A tryptophan on a surface loop is the most distinctive residue of this site on a universal stress protein from Paenibacillus, here the target of a 66-residue minibinder. All structures and effects on binding below came from computer prediction, with nothing measured at the bench.

Target sequence: MFTRILVAYDGSELSQRALAKAKELAGESNAKLDVVHVLHHPVVVIGEAVVSPPRSYEEEYIQHAQSLIDQAKREIAGLPEAKASLLQGQPADSVLDYAGEIGADLIVIGSRGLSGLNEWVLGSVSHHVVQHARIPVLVIK

Starting binder: MTKAILKLLEIYRELAENGDVEAVAQDEDDGLYVFIHEDVSESRVISEVEVNGRRYRVRPIKIPRQ

The two are predicted to dock like this:
């Protein structure tokens, strides 16, 4: 029986389907559900310095990330043991690290699928998660 | 279908230490799949799960190692 499910969310159609499936699994298992979005800031390196983008670009990225978290919060509002969190860092590594930190026993993540051929193509984040996770992974197409 | 996915994931969790199955997957048509490495024989993985007398086919998808 699963007790704590982590789902990666970026607002895409596939991640929305992944969240919907994770909600179903959490409900059936009486599991806790954590939804995460990973904000990956663009940075510029000039010599040895790491330079953030102009302030207006950074504010836009943060506002968008917050809107995704607000959207996720609305989607999980009916689940008593669910929360949504914003992380910063490399997407796949952040998901894997956070799963370990919270003691998740299942990761749910969307894939990048090919239509019309029943062939599976994993995006770079989902591929990395599948290859490196030490707990079960459910991929949603 | 939710119970079939959970049963497959529980079977996968029990067998994951063998390295045979990397992930479970579901497509938009409720098809069930398992990801396995190219060098893993398809005969080593289950091809169906049964929940409440109903059988659900499970198809392997091979993925390359890094």
């Amino acid at each position: 029986m699963f007790t704590r499910i982590l789902v990666a969310y970026d607002g895409s159609e596939l991640s929305q389907r992944a969240l919907a499936k994770a909600k179903e699994l959490a409900g059936e298992s009486n599991a806790k559900l954590d939804v995460v979005h990973v904000l990956h800031h663009p940075v510029v390196v000039i010599g040895e310095a790491v330079v953030s983008p102009p302030r207006s670009y950074e504010e836009e990225y943060i506002q968008h990330a917050q809107s995704l978290i607000d959207q996720a919060k609305r989607e999980i509002a009916g689940l008593p043991e669910a929360k949504a969190s914003l992380l910063q860092g490399q997407p796949a590594d952040s998901v894997l690290d956070y799963a370990g930190e919270i003691g998740a026993d299942l990761i749910v993540i969307g894939s990048r699928g090919l239509s019309g051929l029943n062939e599976w193509v994993l995006g770079s984040v989902s591929h990395h998660v599948v290859q490196h996770a030490r707990i079960p992974v459910l991929v949603i197409k | 279908m939710t119970k079939a996915i959970l049963k497959l994931l529980e079977i996968y969790r029990e067998l994951a230490e063998n390295g045979d199955v990397e992930a479970v997957a579901q497509d938009e048509d409720d098809g069930l799949y398992v990801f396995i490495h190219e060098d893993v024989s398809e005969s080593r993985v289950i091809s169906e799960v049964e929940v409440n007398g109903r059988r659900y086919r499970v198809r392997p998808i091979k993925i390359p190692r890094q």

The binder's first strand paired with target Val137, Val139 and Lys141 through backbone hydrogen bonds. Its first helix lay against target Phe2, Leu25 and Leu138, while its Tyr33, Phe35 and Ile61 met that tryptophan, Trp120. Each candidate carried mutations in the binder and was compared with the baseline, the best design up to that point.

## Candidate 1

With leucine in place of Glu28 and phenylalanine in place of Ile61, the binder ranked worse. Its loop residue 28 lost a backbone hydrogen bond to target Lys141 and touched target Arg17 instead, while position 61 stayed against target Trp120. Either mutation could have been responsible.

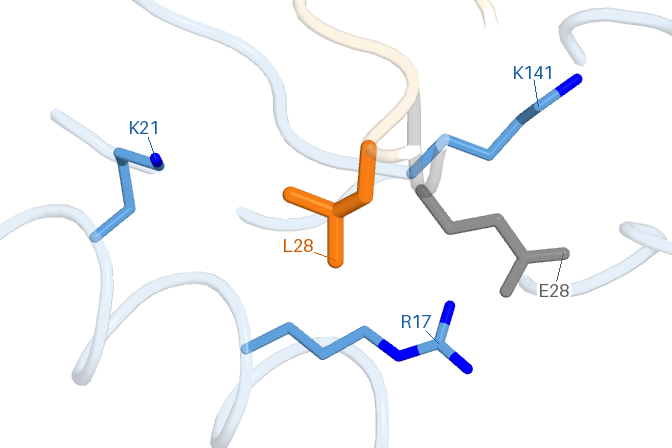
Leucine in place of Glu28 near target Arg17, Lys21 and Lys141, with the old side chain gray, the new one orange and target residues blue. These views use one predicted model apiece and draw its polar contacts as dashes; the text follows the consensus of the predictions, so the two can differ.

## Candidate 2

Isoleucine in place of Leu9, leucine in place of Val24 and serine in place of Ala25 made predicted affinity fall sharply. The originals had touched target Phe2, Leu106, Leu138, Trp120 and Val139, but this variant could not be placed reliably, leaving its contacts unknown.

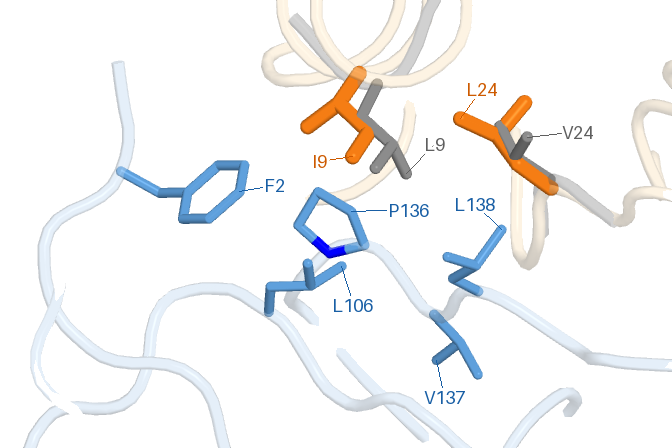
Isoleucine in place of Leu9 and leucine in place of Val24, with target Phe2, Leu106 and Leu138.

## Candidate 3

Valine in place of Thr2 and glycine in place of Ala25 left computed binding about level. Valine lost the hydrogen bond to target Glu24 but still lay against that helix, and glycine only grazed target Trp120 and Val139. Neither weakened contact seemed essential.

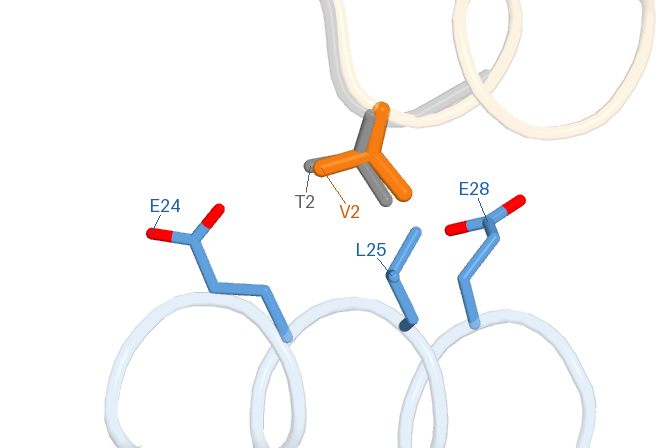
Valine in place of Thr2 beside target Glu24, Leu25 and Glu28.

## Candidate 4

Isoleucine in place of Val24 ranked about the same. It kept the backbone bonds to target Val137 and Val139 and the contact with Leu138, as might be expected of another beta-branched residue suited to a strand.

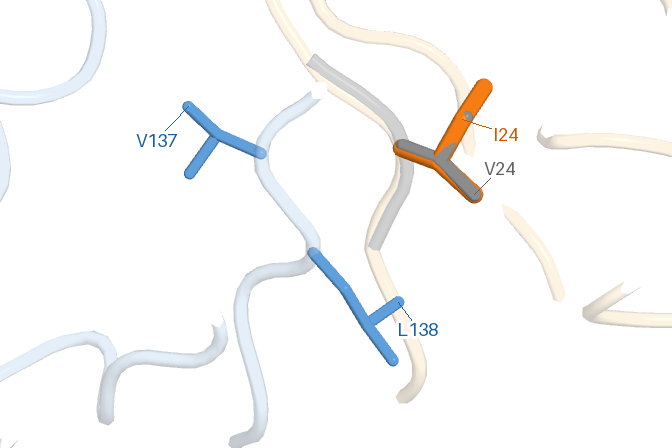
Isoleucine in place of Val24 beside target Val137 and Leu138.

## Candidate 5

Predicted affinity held steady with glutamate in place of Gln26 and tryptophan in place of Tyr33. Position 26 lost its hydrogen bond to target Lys21 but kept its strand pairing, and the larger ring at 33 rested on target Trp120 as tyrosine had.

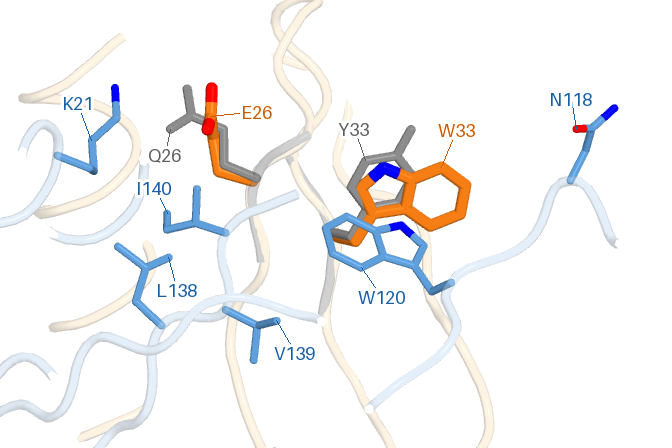
Glutamate in place of Gln26 and tryptophan in place of Tyr33, with target Lys21 and Trp120.

## Candidate 6

Histidine in place of Leu6, alanine in place of Leu9 and asparagine in place of Glu22 were predicted to diminish binding greatly. Alanine no longer reached target Leu106, histidine put a polar ring against target Phe2 and Leu25, and binder Lys3 lost its salt bridge to target Glu28. Poorer hydrophobic packing probably outweighed the asparagine's new hydrogen bond to the backbone of target Val130.

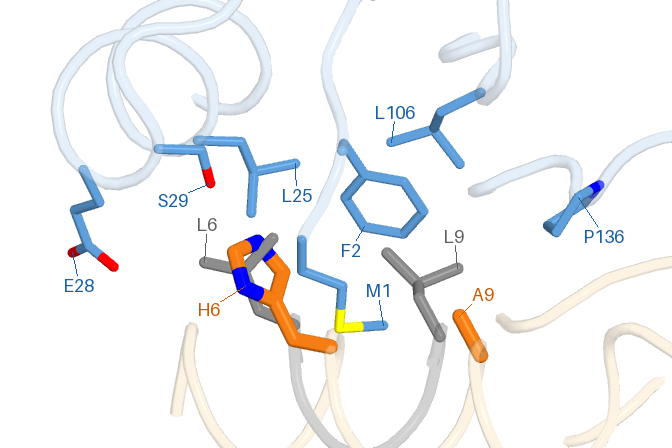
Histidine in place of Leu6 and alanine in place of Leu9, with target Phe2, Leu25 and Leu106.

## Candidate 7

Computed binding went down with leucine in place of Tyr12, isoleucine in place of Arg13 and tyrosine in place of Gln66. Both helix positions still touched target Pro136, but the arginine's links to target Met1, Phe2 and Asp105 vanished. Tyrosine gained a hydrogen bond to target His127. The loss could not be assigned to one mutation.

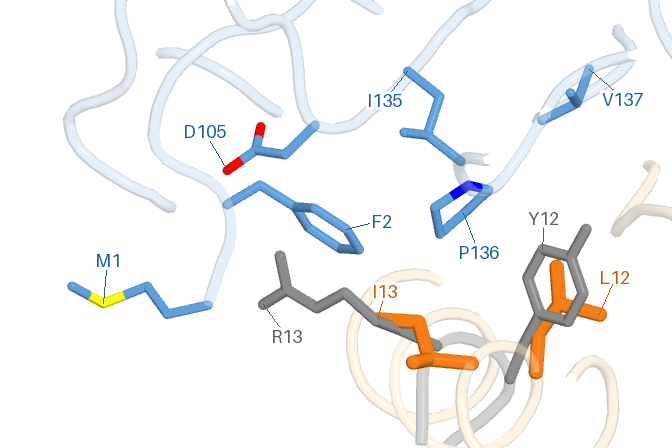
Leucine in place of Tyr12 and isoleucine in place of Arg13, with target Phe2, Asp105 and Pro136.

## Candidate 8

Serine in place of Thr2, proline in place of Arg13 and leucine in place of Gln26 barely moved the ranking. Serine kept the bond to target Glu24, while proline made no lasting contact. Leucine preserved the strand pairing and lay against target Lys21 and Ile140, and binder Asp27 and Glu28 gained salt bridges. Either the arginine mattered little or these gains offset its loss.

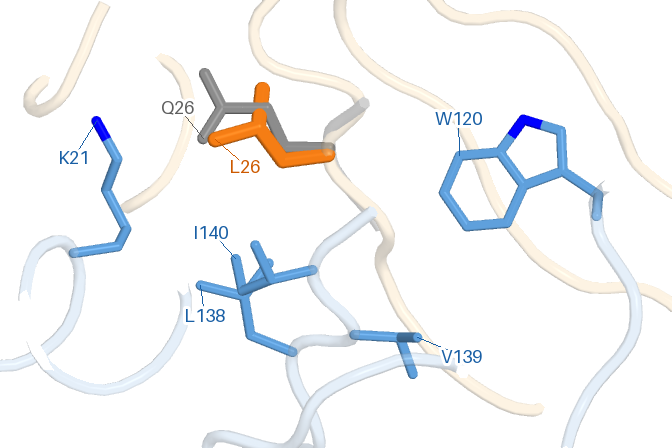
Leucine in place of Gln26 near target Lys21 and Ile140.

## Candidate 9

Leucine in place of Val24, on its own, was predicted to bind about as well as the baseline. The backbone bonds and the contact with target Leu138 survived. This suggested that candidate 2 had suffered from its other mutations or from the combination.

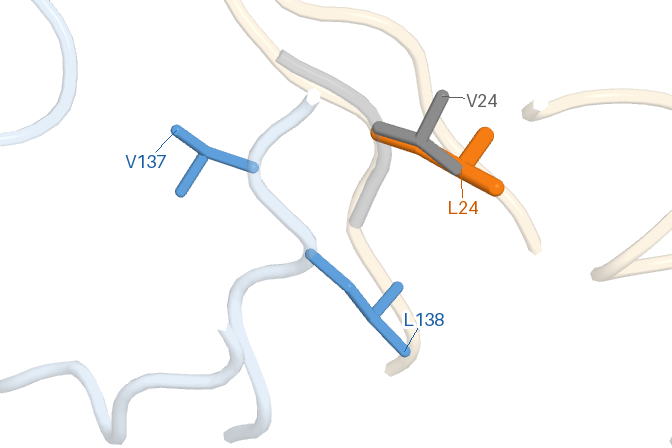
Leucine in place of Val24 beside target Val137 and Leu138.

## Candidate 10

Lysine in place of Arg13 and glycine in place of Ala25 left predicted affinity essentially unchanged. Lysine touched only target Pro136, and glycine again made little contact. The arginine's salt bridge to target Asp105 therefore looked dispensable.

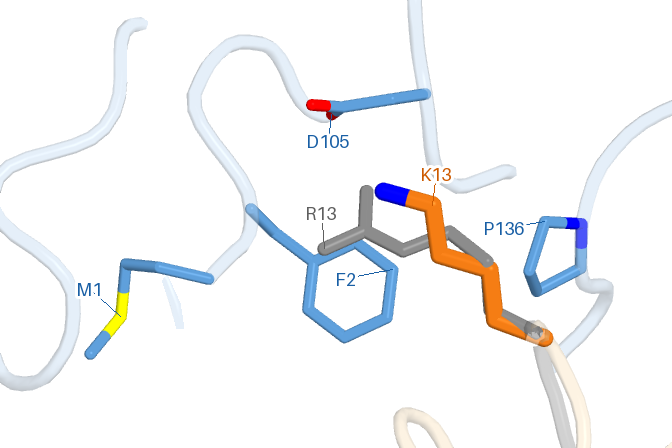
Lysine in place of Arg13 near target Phe2, Asp105 and Pro136.

## Candidate 11

The binder ranked far worse with tyrosine in place of Leu9, histidine in place of Ala23 and asparagine in place of Asp27. No dependable binding geometry emerged. Larger, more polar side chains at 9 and 23 may have fitted poorly against target Leu106 and Val137, and position 27 lost its charge beside target Lys141.

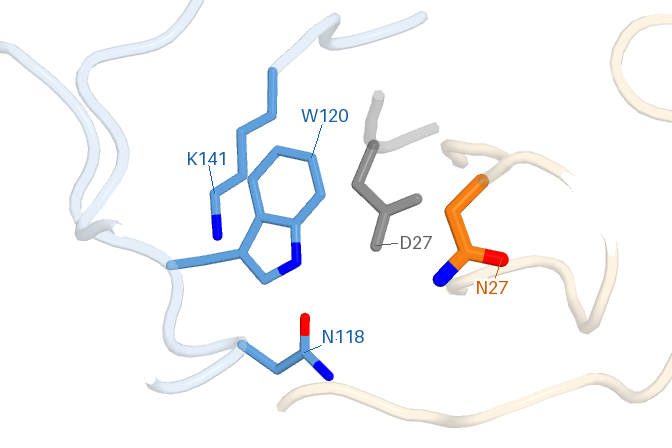
Asparagine in place of Asp27 near target Trp120 and Lys141, with the variant laid onto the earlier design's pose.

## Candidate 12

Phenylalanine in place of Leu6 and valine in place of Ala25 sent computed binding steeply down. Both kept their old partners, and the ring also reached target Ser29. However, binder Lys3 lost target Glu28 and binder Ile5 lost target Leu25, so the added bulk may have displaced the helix.

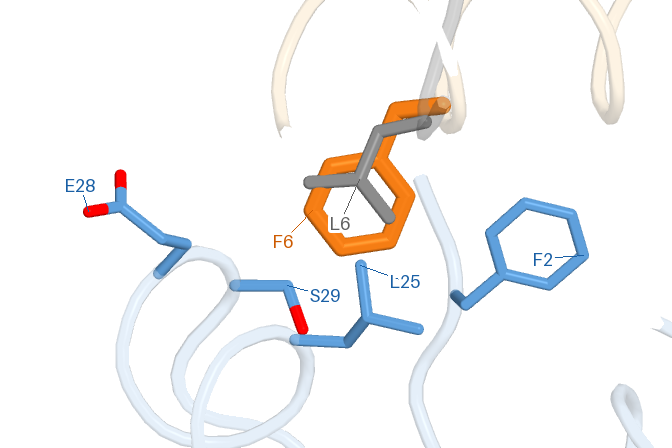
Phenylalanine in place of Leu6 among target Phe2, Leu25, Glu28 and Ser29.

## Candidate 13

With methionine in place of Val24 and phenylalanine in place of Ala25, the design was predicted to bind worse. Methionine kept the valine's contacts, but the ring at 25 touched target Val139 without Trp120, and binder Phe35 lost target Leu122. Crowding at 25 was a plausible, unproven cause.

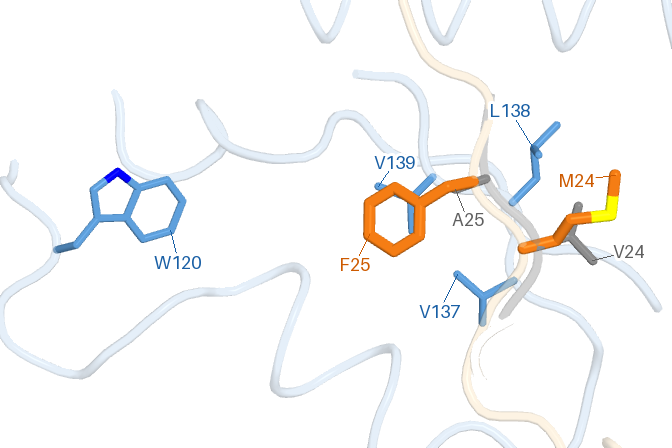
Methionine in place of Val24 and phenylalanine in place of Ala25, with target Trp120, Leu138 and Val139.

## Candidate 14

Tyrosine in place of Glu22 was predicted to boost binding. Glutamate had only brushed target Val130 and Gln131, whereas the ring settled against both, probably covering nonpolar surface that a charged side chain suited poorly. Binder Gln66 also gained a hydrogen bond to target His127. This became the baseline.

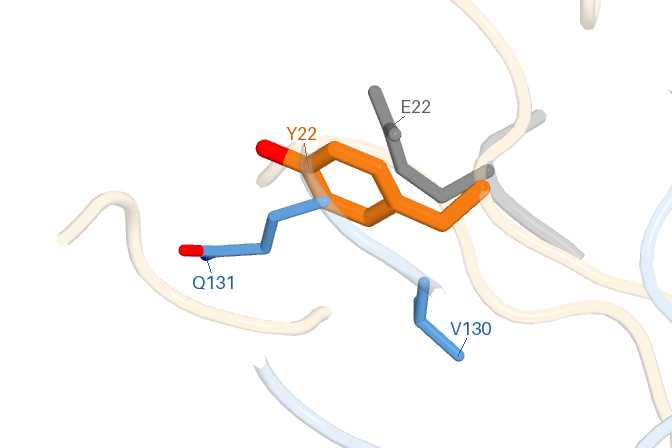
Tyrosine in place of Glu22 beside target Val130 and Gln131.

## Candidate 15

Predicted affinity fell a long way with tyrosine in place of Leu9 and methionine in place of Phe35. Methionine retained the ring's partners. Tyrosine left target Leu106 for Pro136 and a hydrogen bond to the Val137 backbone, and binder Lys3 lost its salt bridge. Position 9 was the likelier culprit, since every candidate altering it had fared badly, though always alongside other mutations.

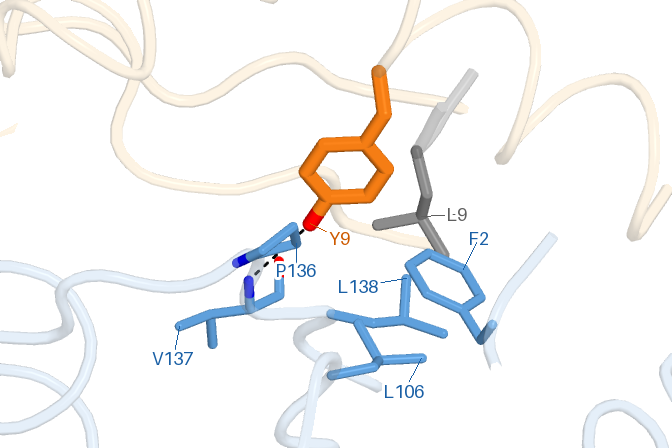
Tyrosine in place of Leu9 among target Phe2, Leu106, Pro136 and Val137.

## Candidate 16

Tryptophan in place of Ile5 and aspartate in place of Gln26 ranked much worse. Aspartate formed a salt bridge with target Lys21 but lost the backbone bonds to Val139 and Lys141, in keeping with its low strand propensity. Tryptophan kept the isoleucine's partners, yet binder Thr2 and Lys3 lost packing against the target helix. Both elements appeared disturbed.

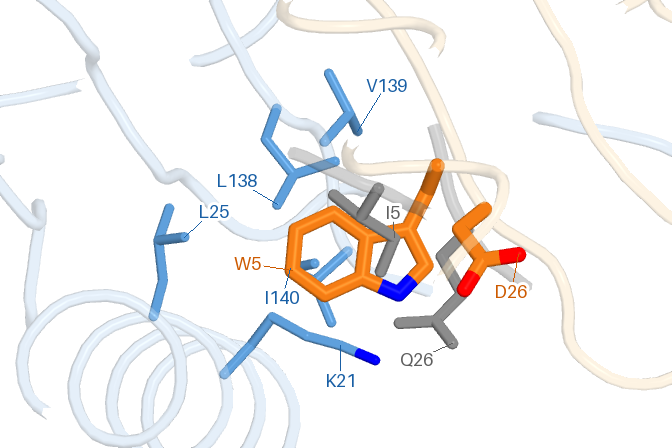
Tryptophan in place of Ile5 and aspartate in place of Gln26, with target Lys21, Leu25 and Val139.

## Candidate 17

Computed binding went up with glycine in place of Ala25, leucine in place of Phe35 and leucine in place of Ile61. Glycine made little contact, Leu35 kept only target Leu122, and Leu61 stayed on target Trp120. Binder Ile63 newly reached target Leu122, and the backbone bond of binder Pro64 moved from target Gln131 to His127. Less bulk may have let the sheet settle differently. All three mutations entered the baseline.

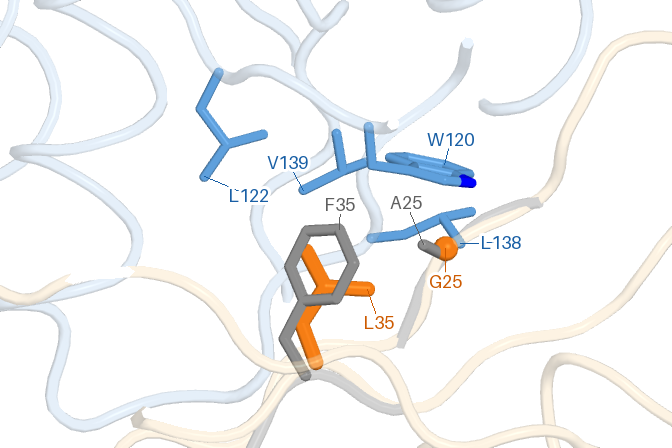
Glycine in place of Ala25 and leucine in place of Phe35, with target Trp120, Leu122 and Val139.

## Candidate 18

Phenylalanine in place of Ala16 and histidine in place of Arg65 raised predicted affinity. The ring lay against target Ile135 and Pro136, which alanine had scarcely reached, while position 65 remained peripheral. The new hydrophobic contact was the likelier source, and both mutations were carried forward.

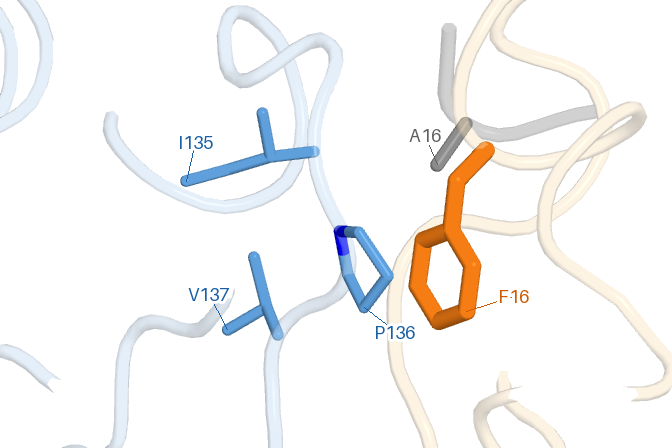
Phenylalanine in place of Ala16 beside target Ile135 and Pro136.

## Candidate 19

Leucine in place of Lys3, glutamine in place of Phe16 and glutamate in place of Ala23 ranked worse. The salt bridge to target Glu28 disappeared, as did the packing on target Ile135 and Pro136 from position 16. Glutamate bonded to the backbone of target Val137, but binder Tyr22 lost target Val130 and Gln131. Losing both aromatic contacts probably contributed.

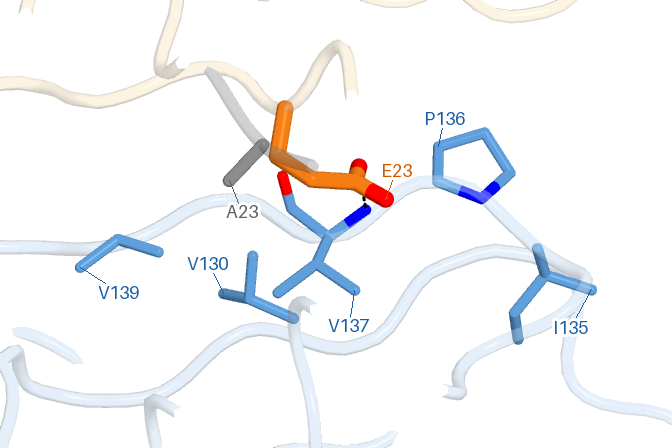
Glutamate in place of Ala23 near target Val130 and Val137.

## What the predictions favored

Candidate 18 was the best overall and ranked far better than the start, with a confidently predicted interface. It carried Phe16, Tyr22, Gly25, Leu35, Leu61 and His65.

Final binder: MTKAILKLLEIYRELFENGDVYAVGQDEDDGLYVLIHEDVSESRVISEVEVNGRRYRVRPLKIPHQ

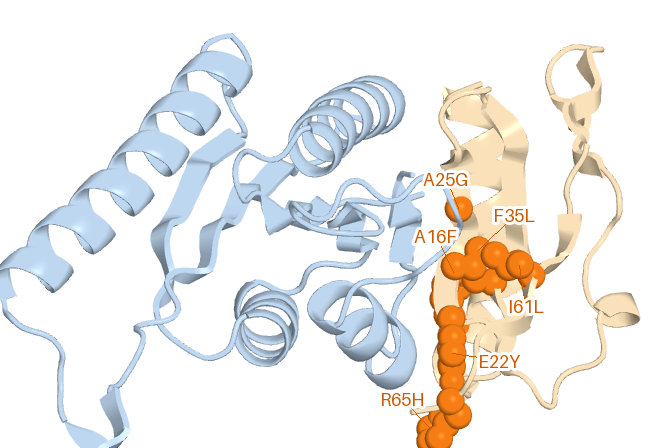
The whole final complex, with the target pale blue, the binder pale orange and side chains that differ from the start as orange spheres.

The predictions favored a binder strand paired to the target backbone through positions 24 and 26. Valine, isoleucine or leucine served at 24, and glutamine, glutamate or leucine at 26. On the binder helix, they favored aliphatic Ile5, Leu6 and Leu9 against target Phe2, Leu25, Leu106 and Leu138, with Lys3 near target Glu28. Binder positions 2 and 13 seemed more forgiving.

Predicted affinity rose with aromatic rings at the edges: Tyr22 on target Val130 and Gln131, and probably Phe16 on target Ile135 and Pro136. Around target Trp120 and Leu122, the preferred set was glycine at 25 with leucines at 35 and 61.

The features to avoid, all inferred from combined mutations, were rings at binder positions 5, 6 and 9, bulk at 23 and 25, aspartate at 26, and polar bonds gained at the expense of hydrophobic packing or strand pairing.